Client: The target is lumazine-binding protein: MRANIAEYKAVEAAAMKFVKSVAEGDSRYAKELFVDEAVLFGFLDGKLEHGSIEQFYHNVDTVGAGENFDARIDIVALEETVAVVRVLEEKWGGRIDFTDYLLLLKIDGEWKCVAKAYNQNSDTIQK

The starting minibinder is: NDPFSDPNATQDERNEAFESWFLARIARMVEEDPDESEADKAWGRRVIAKIERLRAERAARRAQ

In silico complex, binder last:
Amino acid sequence: MRANIAEYKAVEAAAMKFVKSVAEGDSRYAKELFVDEAVLFGFLDGKLEHGSIEQFYHNVDTVGAGENFDARIDIVALEETVAVVRVLEEKWGGRIDFTDYLLLLKIDGEWKCVAKAYNQNSDTIQK
Amino acid sequence: NDPFSDPNATQDERNEAFESWFLARIARMVEEDPDESEADKAWGRRVIAKIERLRAERAARRAQ
């Protein structure tokens, strides 16, 4: 089955749950997106962060809404049951730029995220 | 070992490591940076206060 506009919109709507959680500092929207088994990987200041998605929920809930957060969603790949979404983020937690890659699966007709990998794009704390 | 990246760390240890890492990023901003807006500084102070509350709650739970 070929991807179509409706599926692109569905994947974008799923990724917006991630974006909304970051923007509002409230993990409840991301909890609708990620499966319980979801994992995350990425480097923070050169140190590997890895584990369950629970770490992301804590991080978002702790940091809260930051000033001037902005994001761009790009669907990198869309197949019948898998999608890859890139989210460019400026001022995550008020200060940090990230690129998040979300790996989604269509589970029981709904797009869910099973893994998040990210790249820290901003400078460290140094000015 | 750094619990932040340790696959065997408990979730409390991971959370504490993240909190410490993030506090280091914002502490200088809140205290010393004249170029940061008052809105950003106020936000930073709210995050610091939240982390302090979370740490107090964990300490109280461990003392039970």

Consultant: All the structures and outcomes here are computed predictions, with no experimental test behind them.

Client: What does N to F at position 15 of the binder do?

Consultant: Predicted binding is about the same, so the starting design remains the template, the best design so far. In helix 1, N15 rests against the target's H58. The larger ring also reaches target E54 and Q55, but binder S5 loses a backbone hydrogen bond to target H50, which may offset the gain.

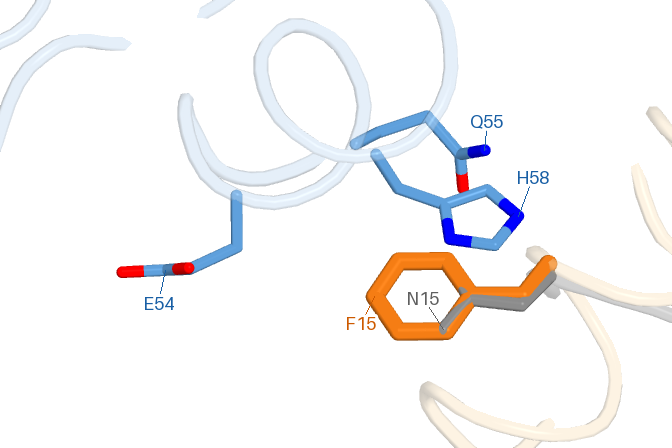
N to F at position 15 beside target E54, Q55 and H58, with the old side chain gray, the new one orange and target residues blue. Each close-up shows one of several predicted models, with close polar atoms joined by dashes; the text follows the consensus of the predictions, so the two can differ.

Client: And R to K at position 25, with I to M at position 26?

Consultant: This mutant ranks level with the template and is not kept. Lysine preserves helix 1's salt bridge to target D45 but gives up arginine's packing against target I96 and I125. Either residue at position 26 only grazes the target.

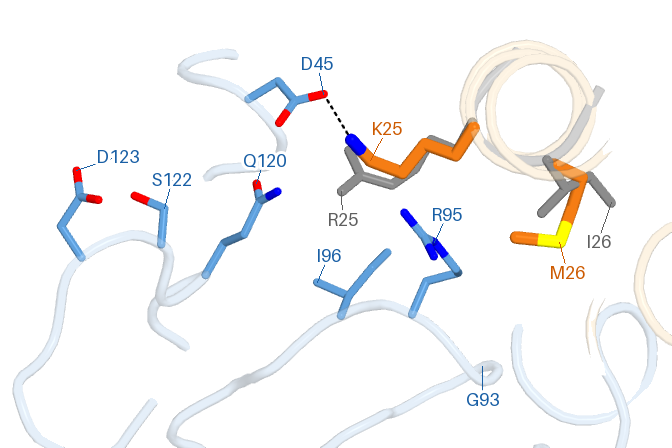
R to K at position 25 and I to M at position 26, near target D45, R95 and I96.

Client: What about E to V at position 36 and L to Y at position 54?

Consultant: The pair is predicted to bind better and becomes the template. In helix 2, leucine hardly reaches target H58 and T62, whereas tyrosine's ring lies against both. Loop position 36 gives up salt bridges to target R95 and K127. The new packing plausibly outweighs that loss, though neither mutation is assessed alone.

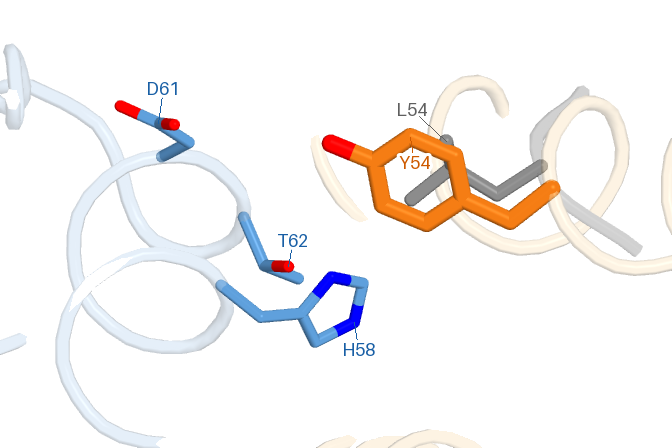
L to Y at position 54, with target H58, D61 and T62.

Client: How does Q to N at position 11 fare?

Consultant: It ranks worse, so Q11 stays. This helix 1 glutamine hydrogen-bonds to target S52 and Q55 and leans on E54. Asparagine retains only the S52 bond, which suggests that the amide needs the longer reach.

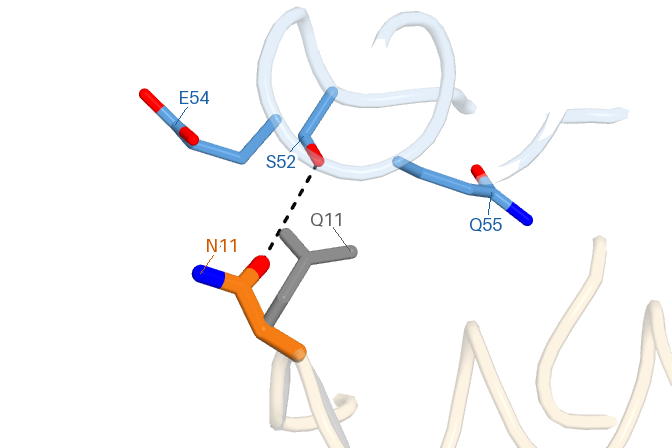
Q to N at position 11, with target S52, E54 and Q55.

Client: Take F to V at position 4 together with Q to M at position 11.

Consultant: The predicted effect is strongly negative, and both are dropped. In the binder's opening loop, valine still touches target E49 but loses F4's contact with target L44 and its backbone hydrogen bond to H50. Methionine touches target Q55 but cannot reproduce glutamine's hydrogen bonds. Either loss could contribute.

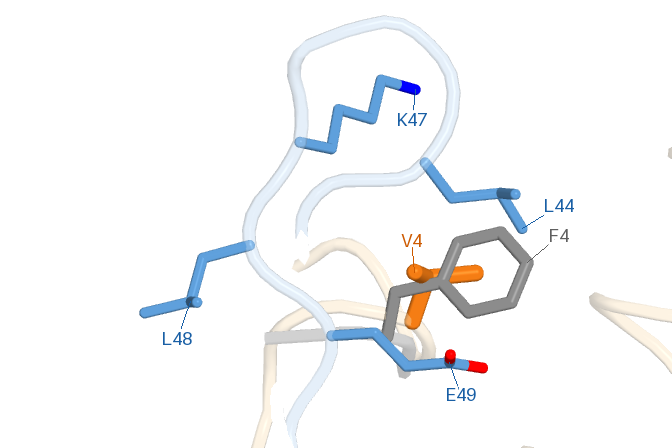
F to V at position 4, near target L44 and E49.

Client: What happens with D to E at position 40?

Consultant: It comes out ahead in the prediction and joins the template. Both acids form a salt bridge from helix 2 to target R95, so the contacts alone don't explain the gain. Glutamate's extra length may allow a more comfortable geometry.

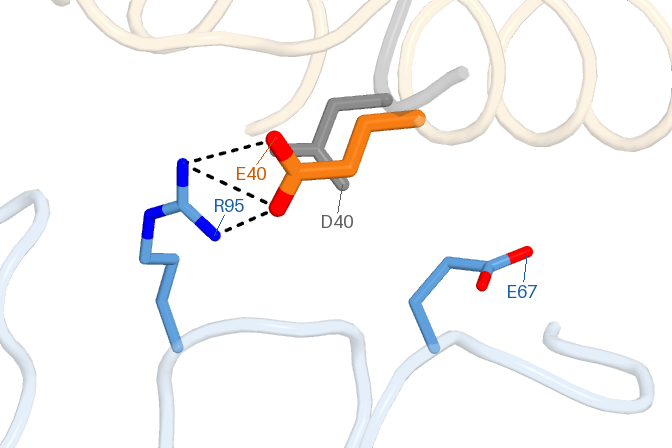
D to E at position 40, with target E67 and R95.

Client: And F to M at position 22, plus G to A at position 44?

Consultant: The predicted effect is positive, and both carry forward. In helix 1, methionine keeps contact with target W92 while losing the ring's contacts with V63 and G93. Position 44 has no stable target contact either way. Alanine may steady helix 2, or flexible methionine may fit more easily, but their contributions can't be separated.

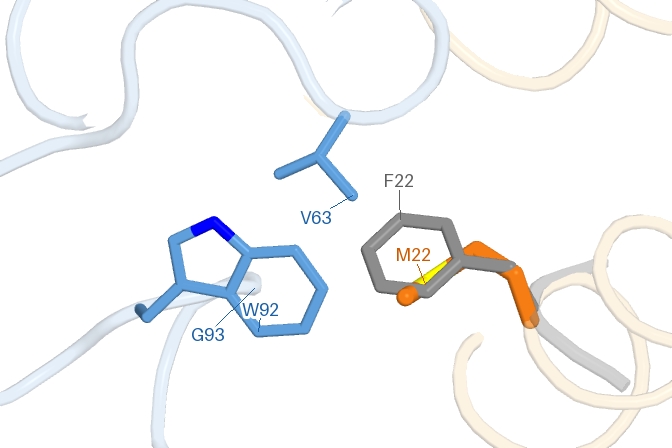
F to M at position 22, with target V63, W92 and G93.

Client: What about P to T at position 7 and E to Y at position 19?

Consultant: This mutant ranks far worse and is discarded. In the template, loop residue P7 sits against target H50, and E19 in helix 1 hydrogen-bonds to target H58. The mutant cannot be placed reliably, so its contacts are unknown. A looser loop or the loss of that bond might be responsible.

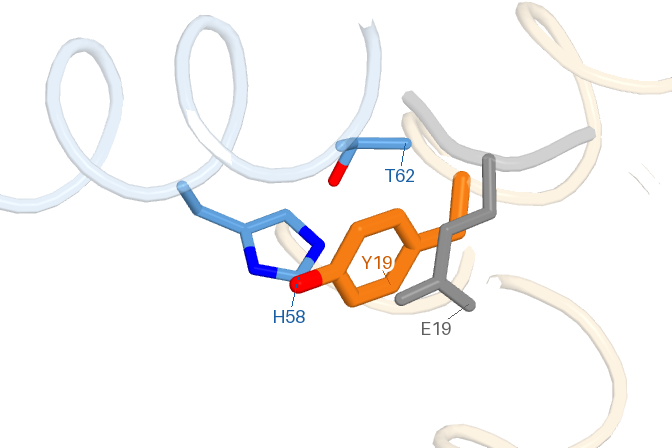
E to Y at position 19, overlaid on the template's pose near target H58 and T62.

Client: How about S to F at position 37?

Consultant: It is predicted to diminish binding, so serine stays. Neither residue at this loop position engages the target consistently. Elsewhere, binder M29 loses contact with target I125, and binder A39 with target E67, so the bulky ring may act indirectly by shifting the binder.

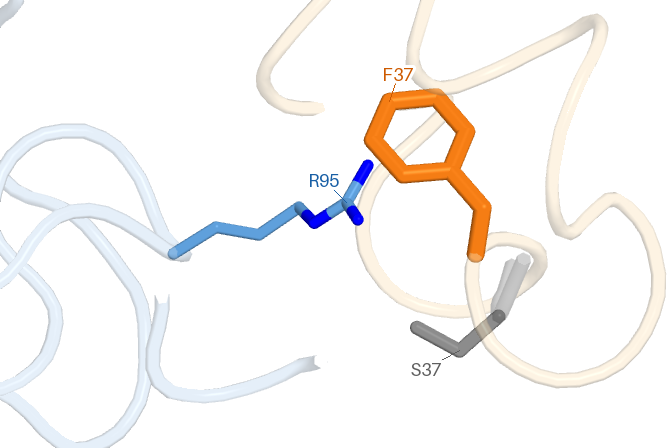
S to F at position 37 near target R95, with the template overlaid on the mutant's pose.

Client: Suppose we combine N to S at position 15 with W to M at position 43.

Consultant: That comes out far behind in the prediction, and the template stands. Binder N15 touches target H58, while W43 in helix 2 lies against target G93 and hydrogen-bonds to the backbone of V63. Methionine cannot donate that bond, a possible cause, but the mutant's placement is too uncertain to tell.

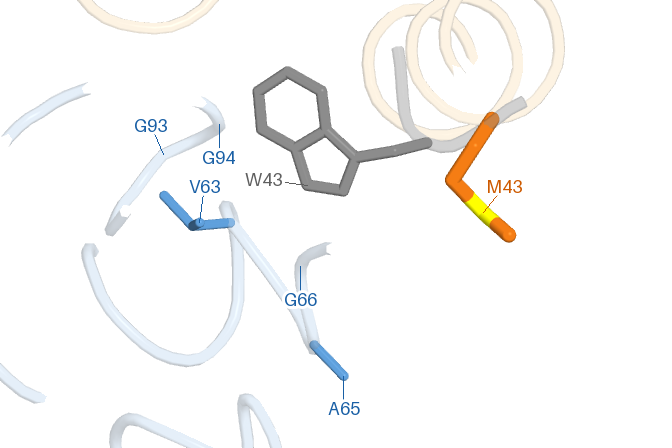
W to M at position 43, overlaid on the template's pose near target V63 and G93.

Client: What of F to L at position 4 and W to I at position 21?

Consultant: The predicted effect is neutral, and neither is adopted. Leucine keeps the backbone bond to target H50 and trades contact with L44 for E49 and Q55. In helix 1, isoleucine retains target L44 but loses D45, W92 and I96. New packing by binder M22 and R25 may compensate.

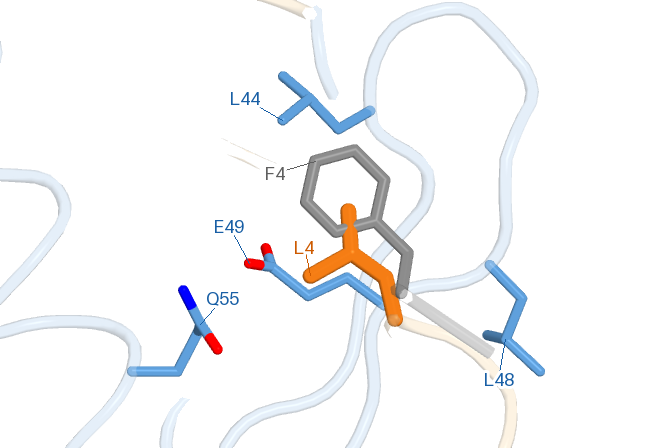
F to L at position 4, with target L44, E49 and Q55.

Client: And F to Y at position 18, with V to D at position 36?

Consultant: The pair is predicted to bind worse and is left out. From helix 1, F18 nestles among target L44, N59, T62, V63 and W92. Tyrosine loses T62 and W92, perhaps because its hydroxyl suits this largely nonpolar pocket poorly. Aspartate adds a salt bridge to target R95 without rescuing the pair.

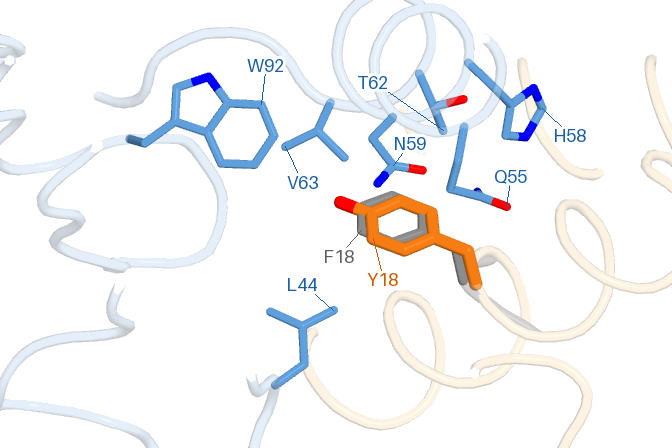
F to Y at position 18, among target L44, N59, T62, V63 and W92.

Client: What about F to N at position 18 and A to L at position 39?

Consultant: They rank far worse, leaving the template unchanged. Asparagine hydrogen-bonds to target N59 but loses the rest of the pocket. In helix 2, leucine only brushes target E67, where alanine sits snugly. Emptying the pocket seems the likelier cause, though it isn't isolated.

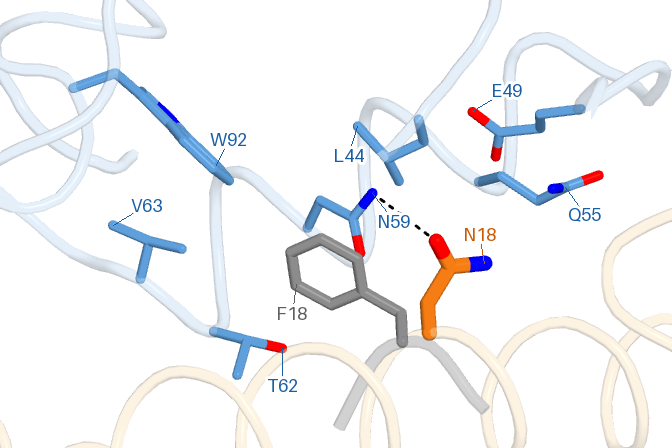
F to N at position 18, among target L44, N59, V63 and W92.

Client: How do F to L at position 4 and R to K at position 14 compare?

Consultant: They roughly tie with the template in the prediction and aren't kept. Leucine loses contact with target L44, but both the loop residue and the helix 1 lysine preserve their hydrogen bonds to the backbone of target H50, which may explain the tolerance.

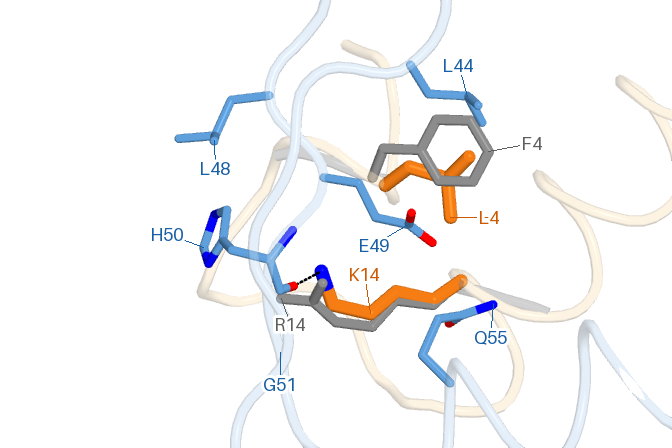
F to L at position 4 and R to K at position 14, near target L44 and H50.

Client: Consider N to Y at position 15 with W to R at position 43.

Consultant: This mutant is predicted to bind far worse and is set aside. No dependable arrangement emerges, so the fate of the contacts with target H58, V63 and G93 is unclear. Since position 15 tolerates phenylalanine, suspicion falls on replacing tryptophan's flat ring with a flexible, charged side chain.

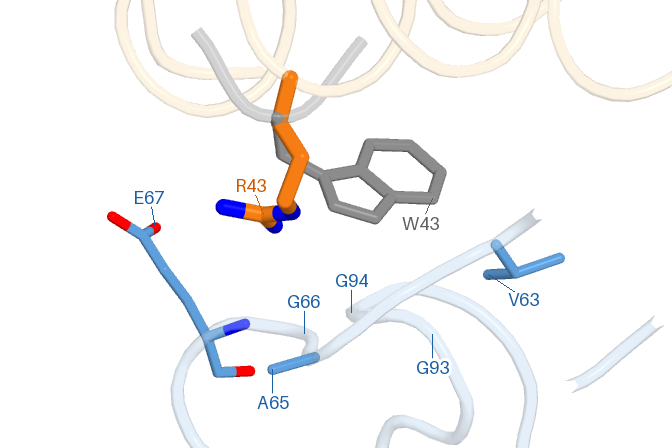
W to R at position 43, overlaid on the template's pose near target V63 and G93.

Client: And R to E at position 28, with E to M at position 40?

Consultant: The predicted effect is sharply negative, so neither stays. In helix 1, R28 skims target D45 and I125, while glutamate makes no lasting contact and might be repelled by D45. Methionine touches target R95 but cannot form the salt bridge. Binder R25 also loses its bridge to target D123, pointing to poorer charge matching overall.

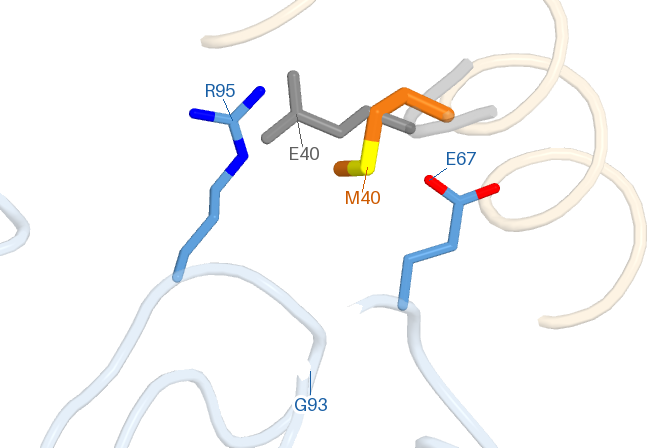
E to M at position 40, with target E67, G93 and R95.

Client: What does Q to H at position 11 do?

Consultant: It comes out behind in the prediction, and glutamine is retained. Histidine still leans on target E54 but loses the hydrogen bond to Q55, possibly because its rigid ring cannot align as the amide does. Binder S5 also loses its bond to target H50.

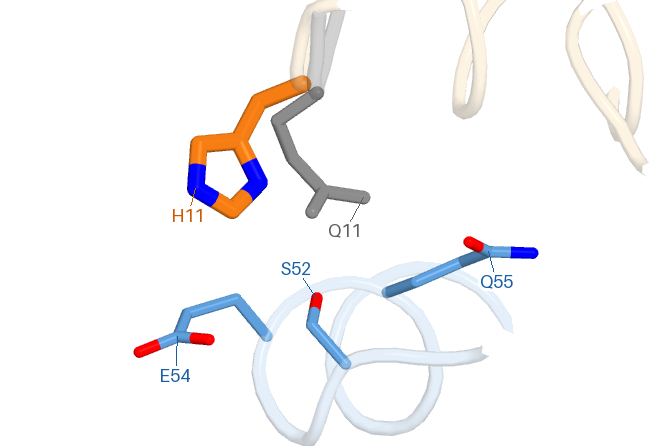
Q to H at position 11, with target S52, E54 and Q55.

Client: Which design is best overall?

Consultant: The current template, which ranks far better than the start and has a confidently predicted interface. It carries F to M at position 22, E to V at position 36, D to E at position 40, G to A at position 44 and L to Y at position 54.

Its sequence is: NDPFSDPNATQDERNEAFESWMLARIARMVEEDPDVSEAEKAWARRVIAKIERYRAERAARRAQ

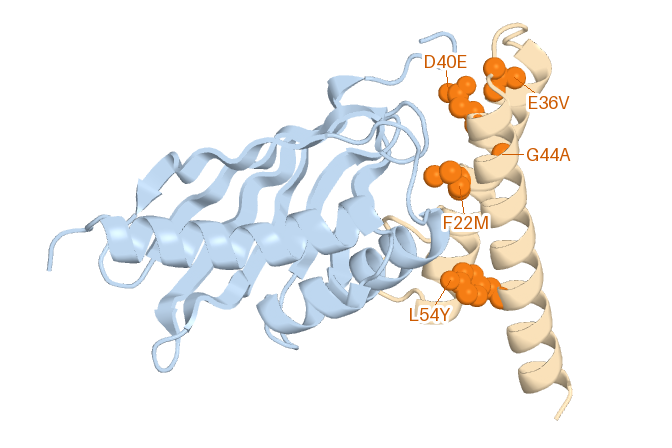
The whole final complex, with the target pale blue, the binder pale orange and side chains that differ from the start as orange spheres.

Client: So what does this target want from a binder?

Consultant: The predictions favor aromatic packing: F18 in the pocket around target L44, V63 and W92, W43 against target G93 and bonded to the V63 backbone, and Y54 against target H58 and T62. They also favor M22 with A44. All of these preferences rest on paired mutations. Single mutations support glutamine at position 11, bonded to target Q55, and glutamate over aspartate at position 40, paired with target R95.

Binder positions 4 and 14 appear to accept substitutes that preserve their bonds to the target's H50 backbone, and positions 15, 21, 25 and 26 show some latitude. The predictions argue against phenylalanine at position 37 and, less directly, against polar groups at position 18, replacing W43, changing P7 and E19 together, or upsetting the charges facing target D45, R95 and D123.